Editing a minibinder against a DUF2730 family protein

The target is a DUF2730 family protein, or possibly one domain of it: MNDILDFIQKHWAIVMAIGGSVWTYFWLTMDSKYARKSDVSDLRKAIAENEKNLSEIKGELRHLPTTADVADLRLSISEMKGETKALNATVRSLIHQVELLVEKEVTKE

The starting design is an 81-residue minibinder: DPVEEILEEIRAYLRREAERIIKVAAKILDLLNNRNFPDPEAEKRIERKLEKIKIGLDRLIEATVKYLEPKLREIERRINA

The predicted pose of the binder on its target:
């Protein structure tokens, strides 16, 4: 499908322009104390809130007697915890890939 | 706007990943509604927290997009300079 190729072509052009990444690094470092601190805090808060809600659900289960229905519920909550951890890992991987893209444009120059 | 297109692709990708979590949450709600559990107040608390998880997934996705946008905008600016 051409949509993926169009994305790669646009991404390629963006990659080539990163040659000024040293200047971008200094600029981003200065601004990151004010704007990025807020953006990182929002991201960290969102991850922490999801983990807190999962922990609280797990806590609700520990007071229940073990029956087949409670066991099925525990398995499903464990599955949801696993999927949430996978999403958090996907987010971290995506962020890392974007940061590597910036670094690769530096090294090409 | 190529950056907005990239951000929408990222948003769609993360929403597809989050759909697996939403499907498990729906399965948990089905278990709570169709089985006998000995503590109906615990069931209500679990249901409320599942809704909070759905909201939290949306917040995580938007916080990720918000974090990435200035990095992608800077790359675009360098390309167009």
């Amino acid at each position: 499908m051409n949509d993926i190729l169009d994305f790669i072509q646009k991404h390629w052009a963006i990659v080539m322009a990163i040659g000024g990444s040293v200047w971008t690094y200094f600029w981003l470092t200065m601004d990151s104390k004010y704007a990025r601190k807020s953006d990182v805090s929002d991201l960290r808060k969102a991850i922490a809130e999801n983990e807190k809600n999962l922990s609280e659900i797990k806590g609700e289960l520990r007071h229940l007697p073990t029956t087949a229905d409670v066991a099925d519920l525990r398995l499903s909550i464990s599955e949801m915890k696993g999927e949430t951890k996978a999403l958090n890992a996907t987010v971290r991987s995506l962020i890392h890939q974007v940061e590597l893209l910036v670094e690769k444009e530096v090294t090409k120059e | 706007d190529p950056v907005e297109e990239i951000l929408e692709e990222i948003r769609a990708y993360l929403r597809r990943e989050a759909e697996r979590i939403i499907k498990v949450a729906a399965k948990i709600l089905d278990l709570l509604n169709n089985r006998n559990f000995p503590d109906p107040e615990a069931e209500k608390r679990i249901e409320r927290k599942l809704e909070k998880i759905k909201i939290g997934l949306d917040r995580l996705i938007e916080a990720t997009v918000k974090y990435l946008e200035p990095k992608l905008r800077e790359i675009e600016r360098r390309i167009n300079a």

Its two helices, joined by a loop, lie against a mostly helical site. Helix 1 runs along target residues D72 to L94, the loop sits near target L64 to L73, and helix 2 touches both target D39 to E60 and M80 to V102. All structures and outcomes here come from computational prediction, not laboratory measurement.

1. A18I, I21S and K52R together lower predicted affinity relative to the start. Binder I21 in helix 1 rests against target M80, E83, T84 and L87, whereas serine reaches only M80. The new I18 meets target L87 and R52 meets target N53, but these gains probably cannot repay the loss of a well-surrounded hydrophobic side chain. The start remains the running best.

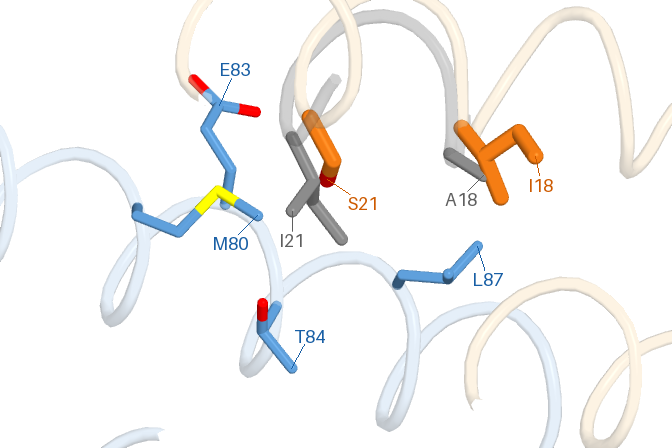
I21S and A18I beside target M80, E83, T84 and L87, with old side chains gray, new ones orange and target residues blue. Throughout, dashed lines are the polar contacts of just the one model drawn; the text goes by what most predictions agree on, which may be fewer bonds.

2. With L60P and L68G, the candidate is predicted to bind far more weakly and cannot be placed reliably. In helix 2, binder L60 touches target A46, I47, L87 and V91, while L68 covers target L94, I95 and V98. Proline and glycine give up hydrophobic bulk and both tend to destabilize helices, so either could be responsible.

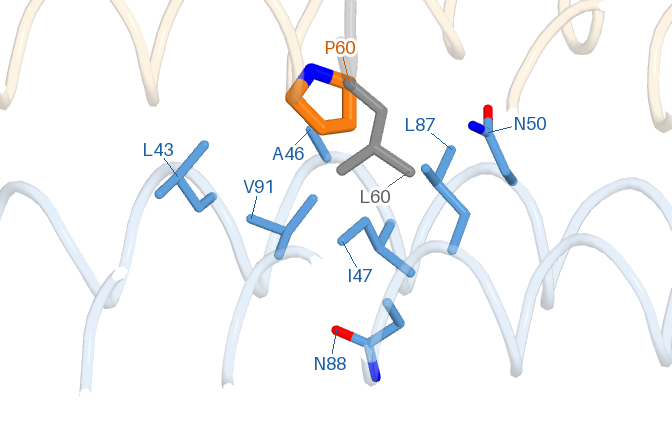
L60P among target residues including A46, I47, L87 and V91.

3. P70R with I79W underperforms in silico. Binder R70 adds a salt bridge to target D39 where proline has no stable partner, but W79, near the end of helix 2, loses the isoleucine's contact with target I14. Binder I75 also leaves I14, so poorer packing at this end may outweigh the new charge pair.

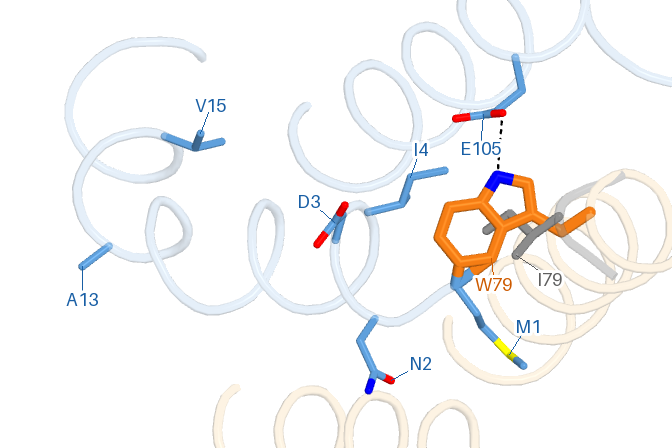
I79W with target residues including A13, V15 and E105.

4. P2S plus I46R sharply reduces predicted affinity, leaving the binding arrangement uncertain. Binder P2 has no lasting target contact, whereas I46 in helix 2 lies against target I57 and E60. Putting a charge into that packed position is the likelier problem, even with a glutamate nearby.

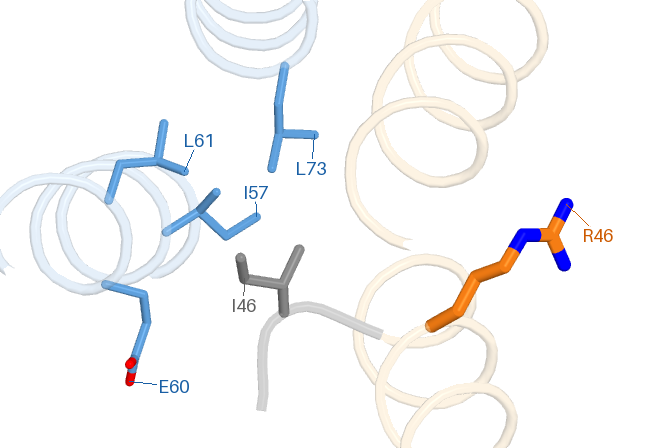
I46R laid onto the earlier design's pose, near target I57, E60, L61 and L73.

5. P70Y and N80L leave predicted binding about the same. In helix 2, Y70 picks up target R36, while position 80 stays off the interface. Binder K66 and Y67 stop packing against target D39, so gains and losses may cancel. Neither edit is kept.

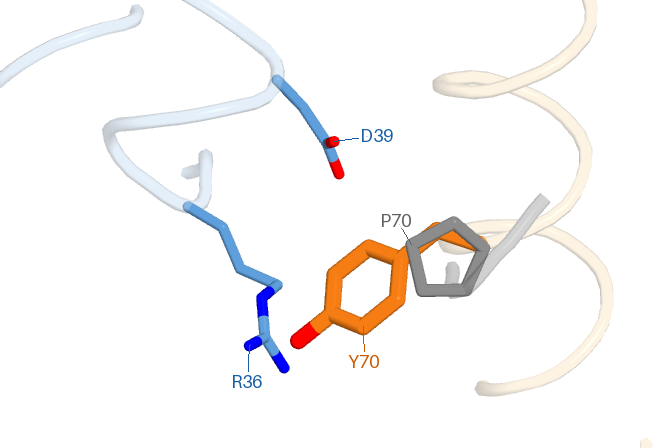
P70Y beside target R36 and D39.

6. A18Q with I75L performs much like the running best in silico. Binder position 18 gives up a marginal touch on target L87. Late in helix 2, leucine keeps target V102 and exchanges target I14, I18 and L101 for E105, suggesting some latitude in side-chain shape here. The starting sequence stays.

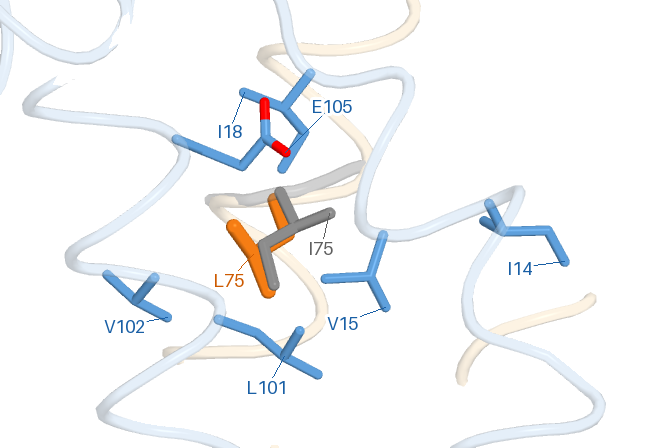
I75L with target I14, I18, L101, V102 and E105.

7. I28V and R35G are predicted to improve binding, and this candidate becomes the running best. The smaller V28 in helix 1 retains target L73, S76 and I77 but no longer reaches M80. In the loop, glycine gives up the arginine's salt bridges to target D69 and D72. These losses do not explain the gain, though a more flexible loop might let the helices settle better.

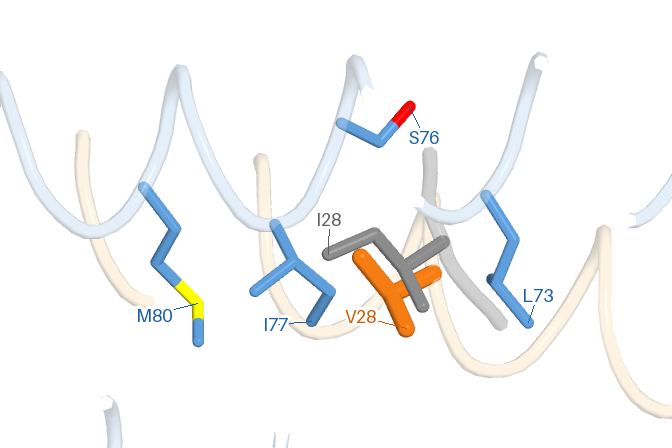
I28V beside target L73, S76, I77 and M80.

8. I75L, now paired with R78K, leaves predicted affinity essentially level. Binder L75 extends from target V102 to L101 and E105, and position 78 grazes target V106 instead of E109. The binder also shifts, bringing its K71 near target R36, where repulsion may offset the added packing. These edits are dropped.

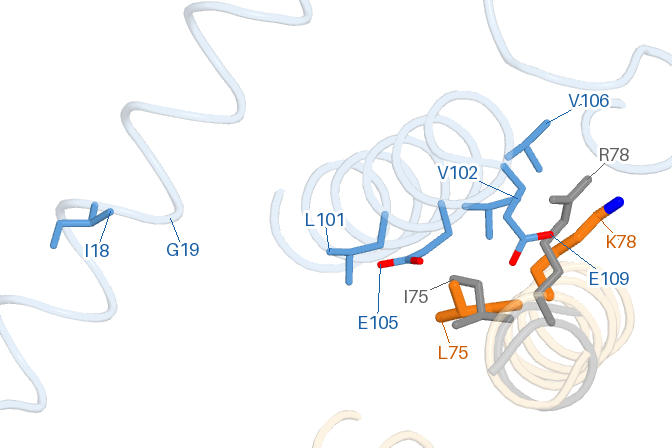
I75L and R78K near target L101, V102, E105, V106 and E109.

9. The candidate with F37W and T64L is expected to be a much weaker binder, and no dependable complex emerges. Binder F37 in the loop nestles against target D69, V70 and L73, and T64 in helix 2 meets target V91. Both replacements are larger, so crowding at either site is plausible.

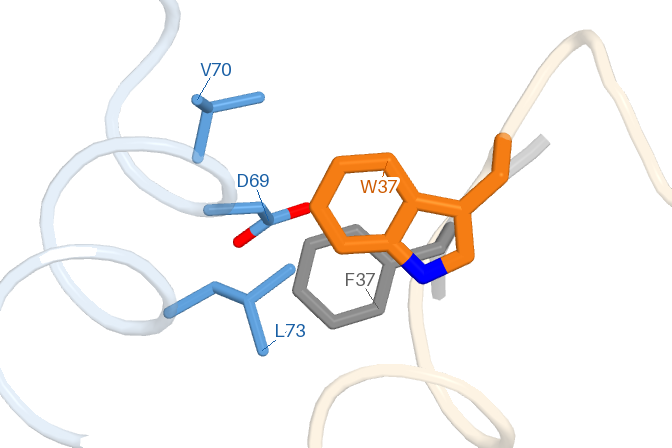
F37W beside target D69, V70 and L73.

10. A42Y and K52N greatly impair predicted binding, and the binder's position becomes unclear. Both original helix 2 residues make only glancing contact, A42 with target E60 and L64, and K52 with target N50 and N53. There may be no room for tyrosine, and asparagine is a poorer helix former than lysine.

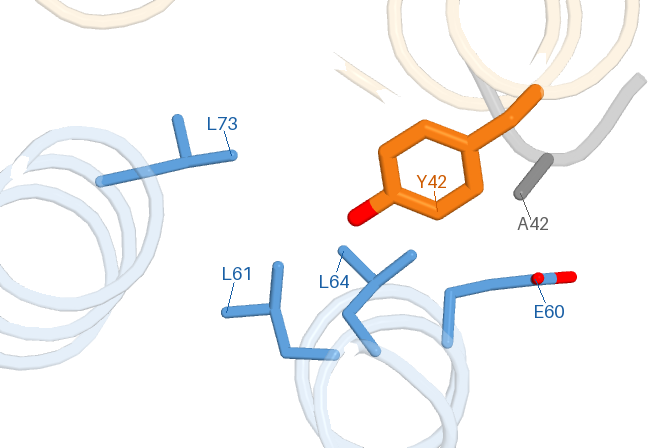
A42Y near target E60, L61, L64 and L73.

11. With G56A and E74R, predicted affinity falls. Binder G56 in helix 2 makes a backbone hydrogen bond to target N50, while alanine instead touches target E49. Binder A63 also loses target D42. Position 74 has no consistent partner either way, so the added methyl group may be hindering a close approach between helices.

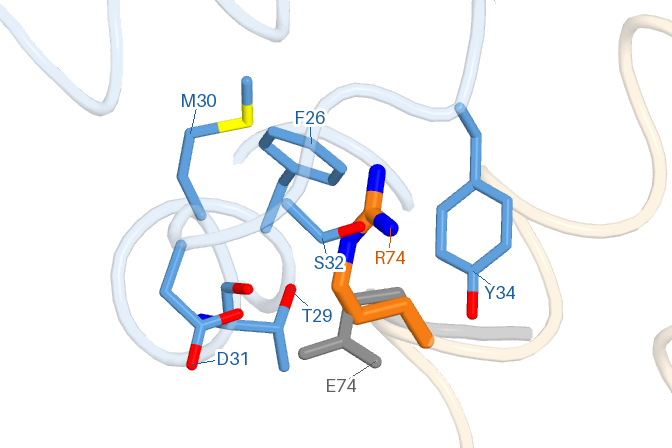
E74R with the old binder laid onto the new pose, showing target F26, T29, M30 and Y34.

12. L31F, R45D and E76Q underperform by a wide margin in silico. In helix 2, D45 replaces a salt bridge to target E60 with two neighboring negative charges, a likely penalty. In helix 1, F31 keeps target L73 but trades D72 for D69. The binder moves and its V28 loses target S76 and I77, so the bulky ring may contribute too. Binder position 76 remains unengaged.

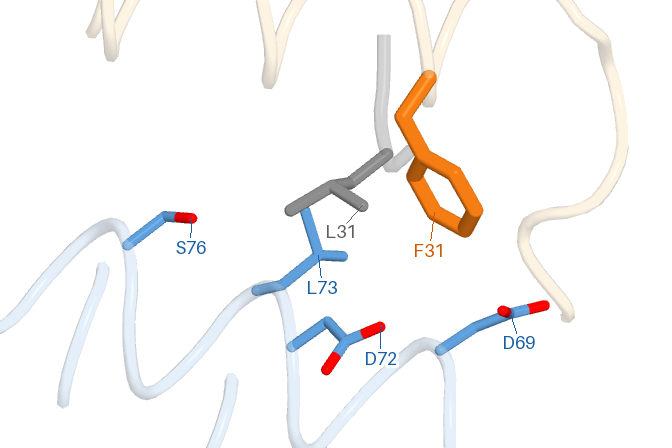
L31F beside target D69, D72, L73 and S76.

13. I6V, I46Y and Y67M bring a steep fall in predicted affinity, with no trustworthy placement. Binder I6 has no regular contact in the running best, but I46 fits against target I57, E60 and L61, where tyrosine may be too large. Binder Y67 touches target D39, V40 and I95 and hydrogen bonds to E99, a bond methionine cannot reproduce.

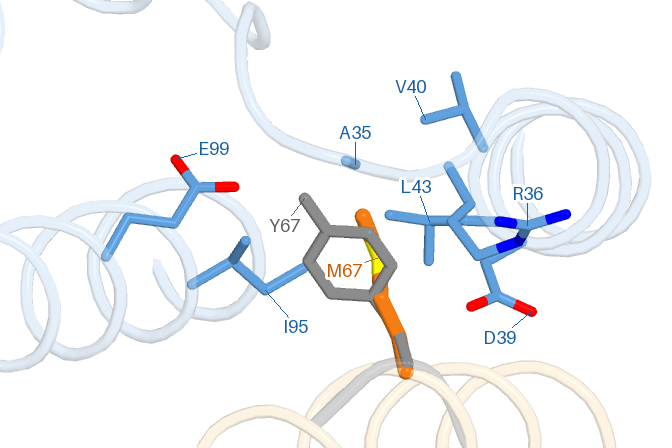
Y67M among target residues including D39, V40, I95 and E99.

14. With V24T and L31M, the candidate is predicted to bind more tightly and takes over as the running best. In helix 1, threonine keeps the valine's contact with target M80, trades S76 for E79 and hydrogen bonds to E83. Flexible M31 retains target D72 and L73 and adds S76. Either edit could help, since both seem suited to a surface mixing polar and hydrophobic groups.

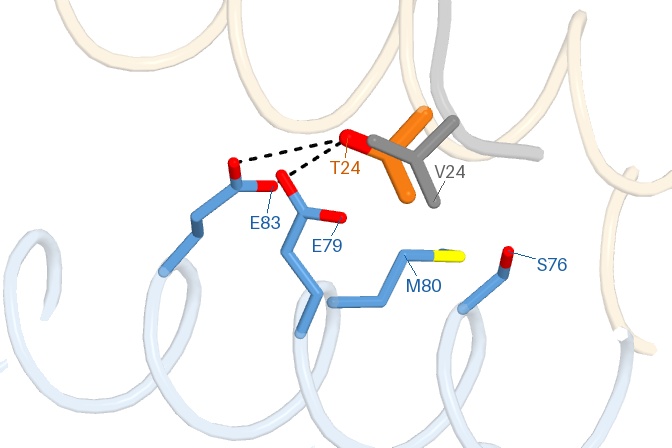
V24T beside target S76, E79, M80 and E83.

15. E17R, M31I and L50K are expected to weaken binding severely, and the complex can no longer be modelled with confidence. Binder L50 in helix 2 sits against target I57 and M80, a hydrophobic setting likely to resist lysine. Branched I31 may also fit target D72, L73 and S76 less well than methionine. Binder E17 only brushes target L87 beforehand.

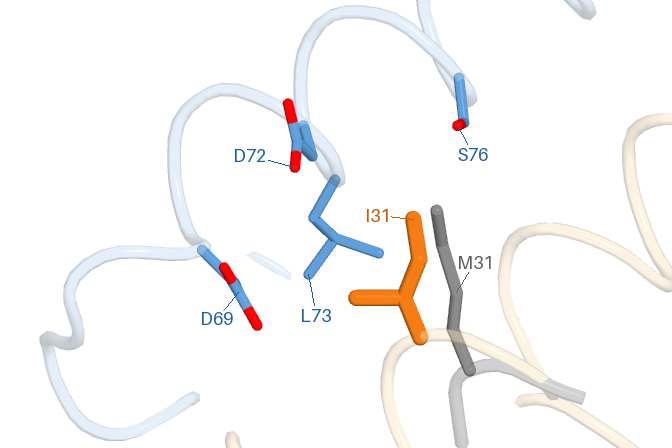
M31I near target D69, D72, L73 and S76.

16. A25I, L29K and K49Y together outperform the running best in silico, and all are kept. In helix 2, Y49 gives up the lysine's salt bridge to target E56 but still rests on E56 and I57 and adds N53. In helix 1, I25 offers target M80 more hydrophobic surface than alanine, while position 29 stays clear of the target. Binder L14 also gains target L94. Broader packing may explain the result, though no single edit is isolated.

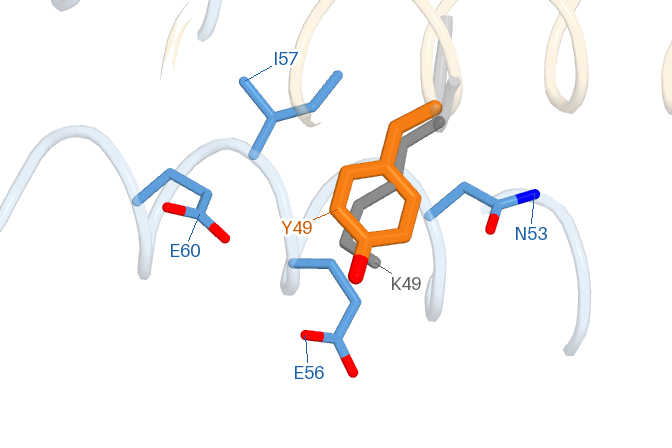
K49Y beside target N53, E56, I57 and E60.

Candidate 16 is the best overall, with a confidently modelled interface and far stronger predicted binding than the start. It carries V24T, A25I, I28V, L29K, L31M, R35G and K49Y: DPVEEILEEIRAYLRREAERIIKTIAKVKDMLNNGNFPDPEAEKRIERYLEKIKIGLDRLIEATVKYLEPKLREIERRINA

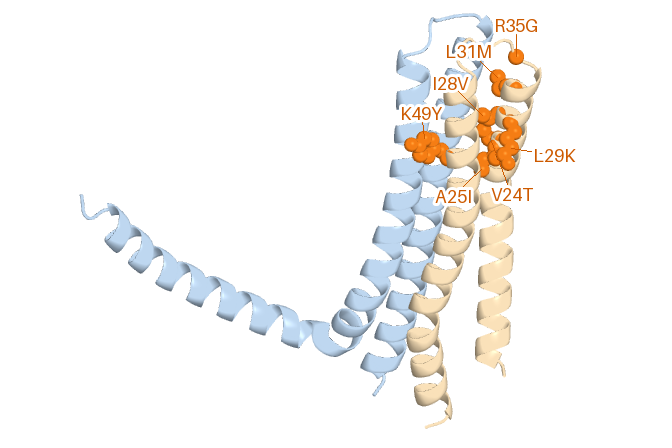
The whole final complex, with the target pale blue, the binder pale orange and side chains that differ from the start as orange spheres.

The predictions favor a hydrophobic face spanning both binder helices. On helix 1, I21, I25, V28 and M31 cover the target from L73 to L87, with F37 in the loop against target V70 and L73. On helix 2, I46 and L50 meet target I57, while L60 and L68 cover target I47 and the stretch from L87 to V98. Around this face, the favored design pairs polar side chains with target acids: binder T24 with E83, K27 with E79, R45 with E60 and Y67 with E99. It also has glycine at binder positions 35 and 56 and tyrosine at 49.

Because the edits come in groups, preferences at single positions remain inferences. With that limit, the predictions argue against a small polar residue at binder position 21, charges at 46 or 50, an acid at 45, helix breakers at 60 or 68, and extra bulk at 37, 42, 46 or 64.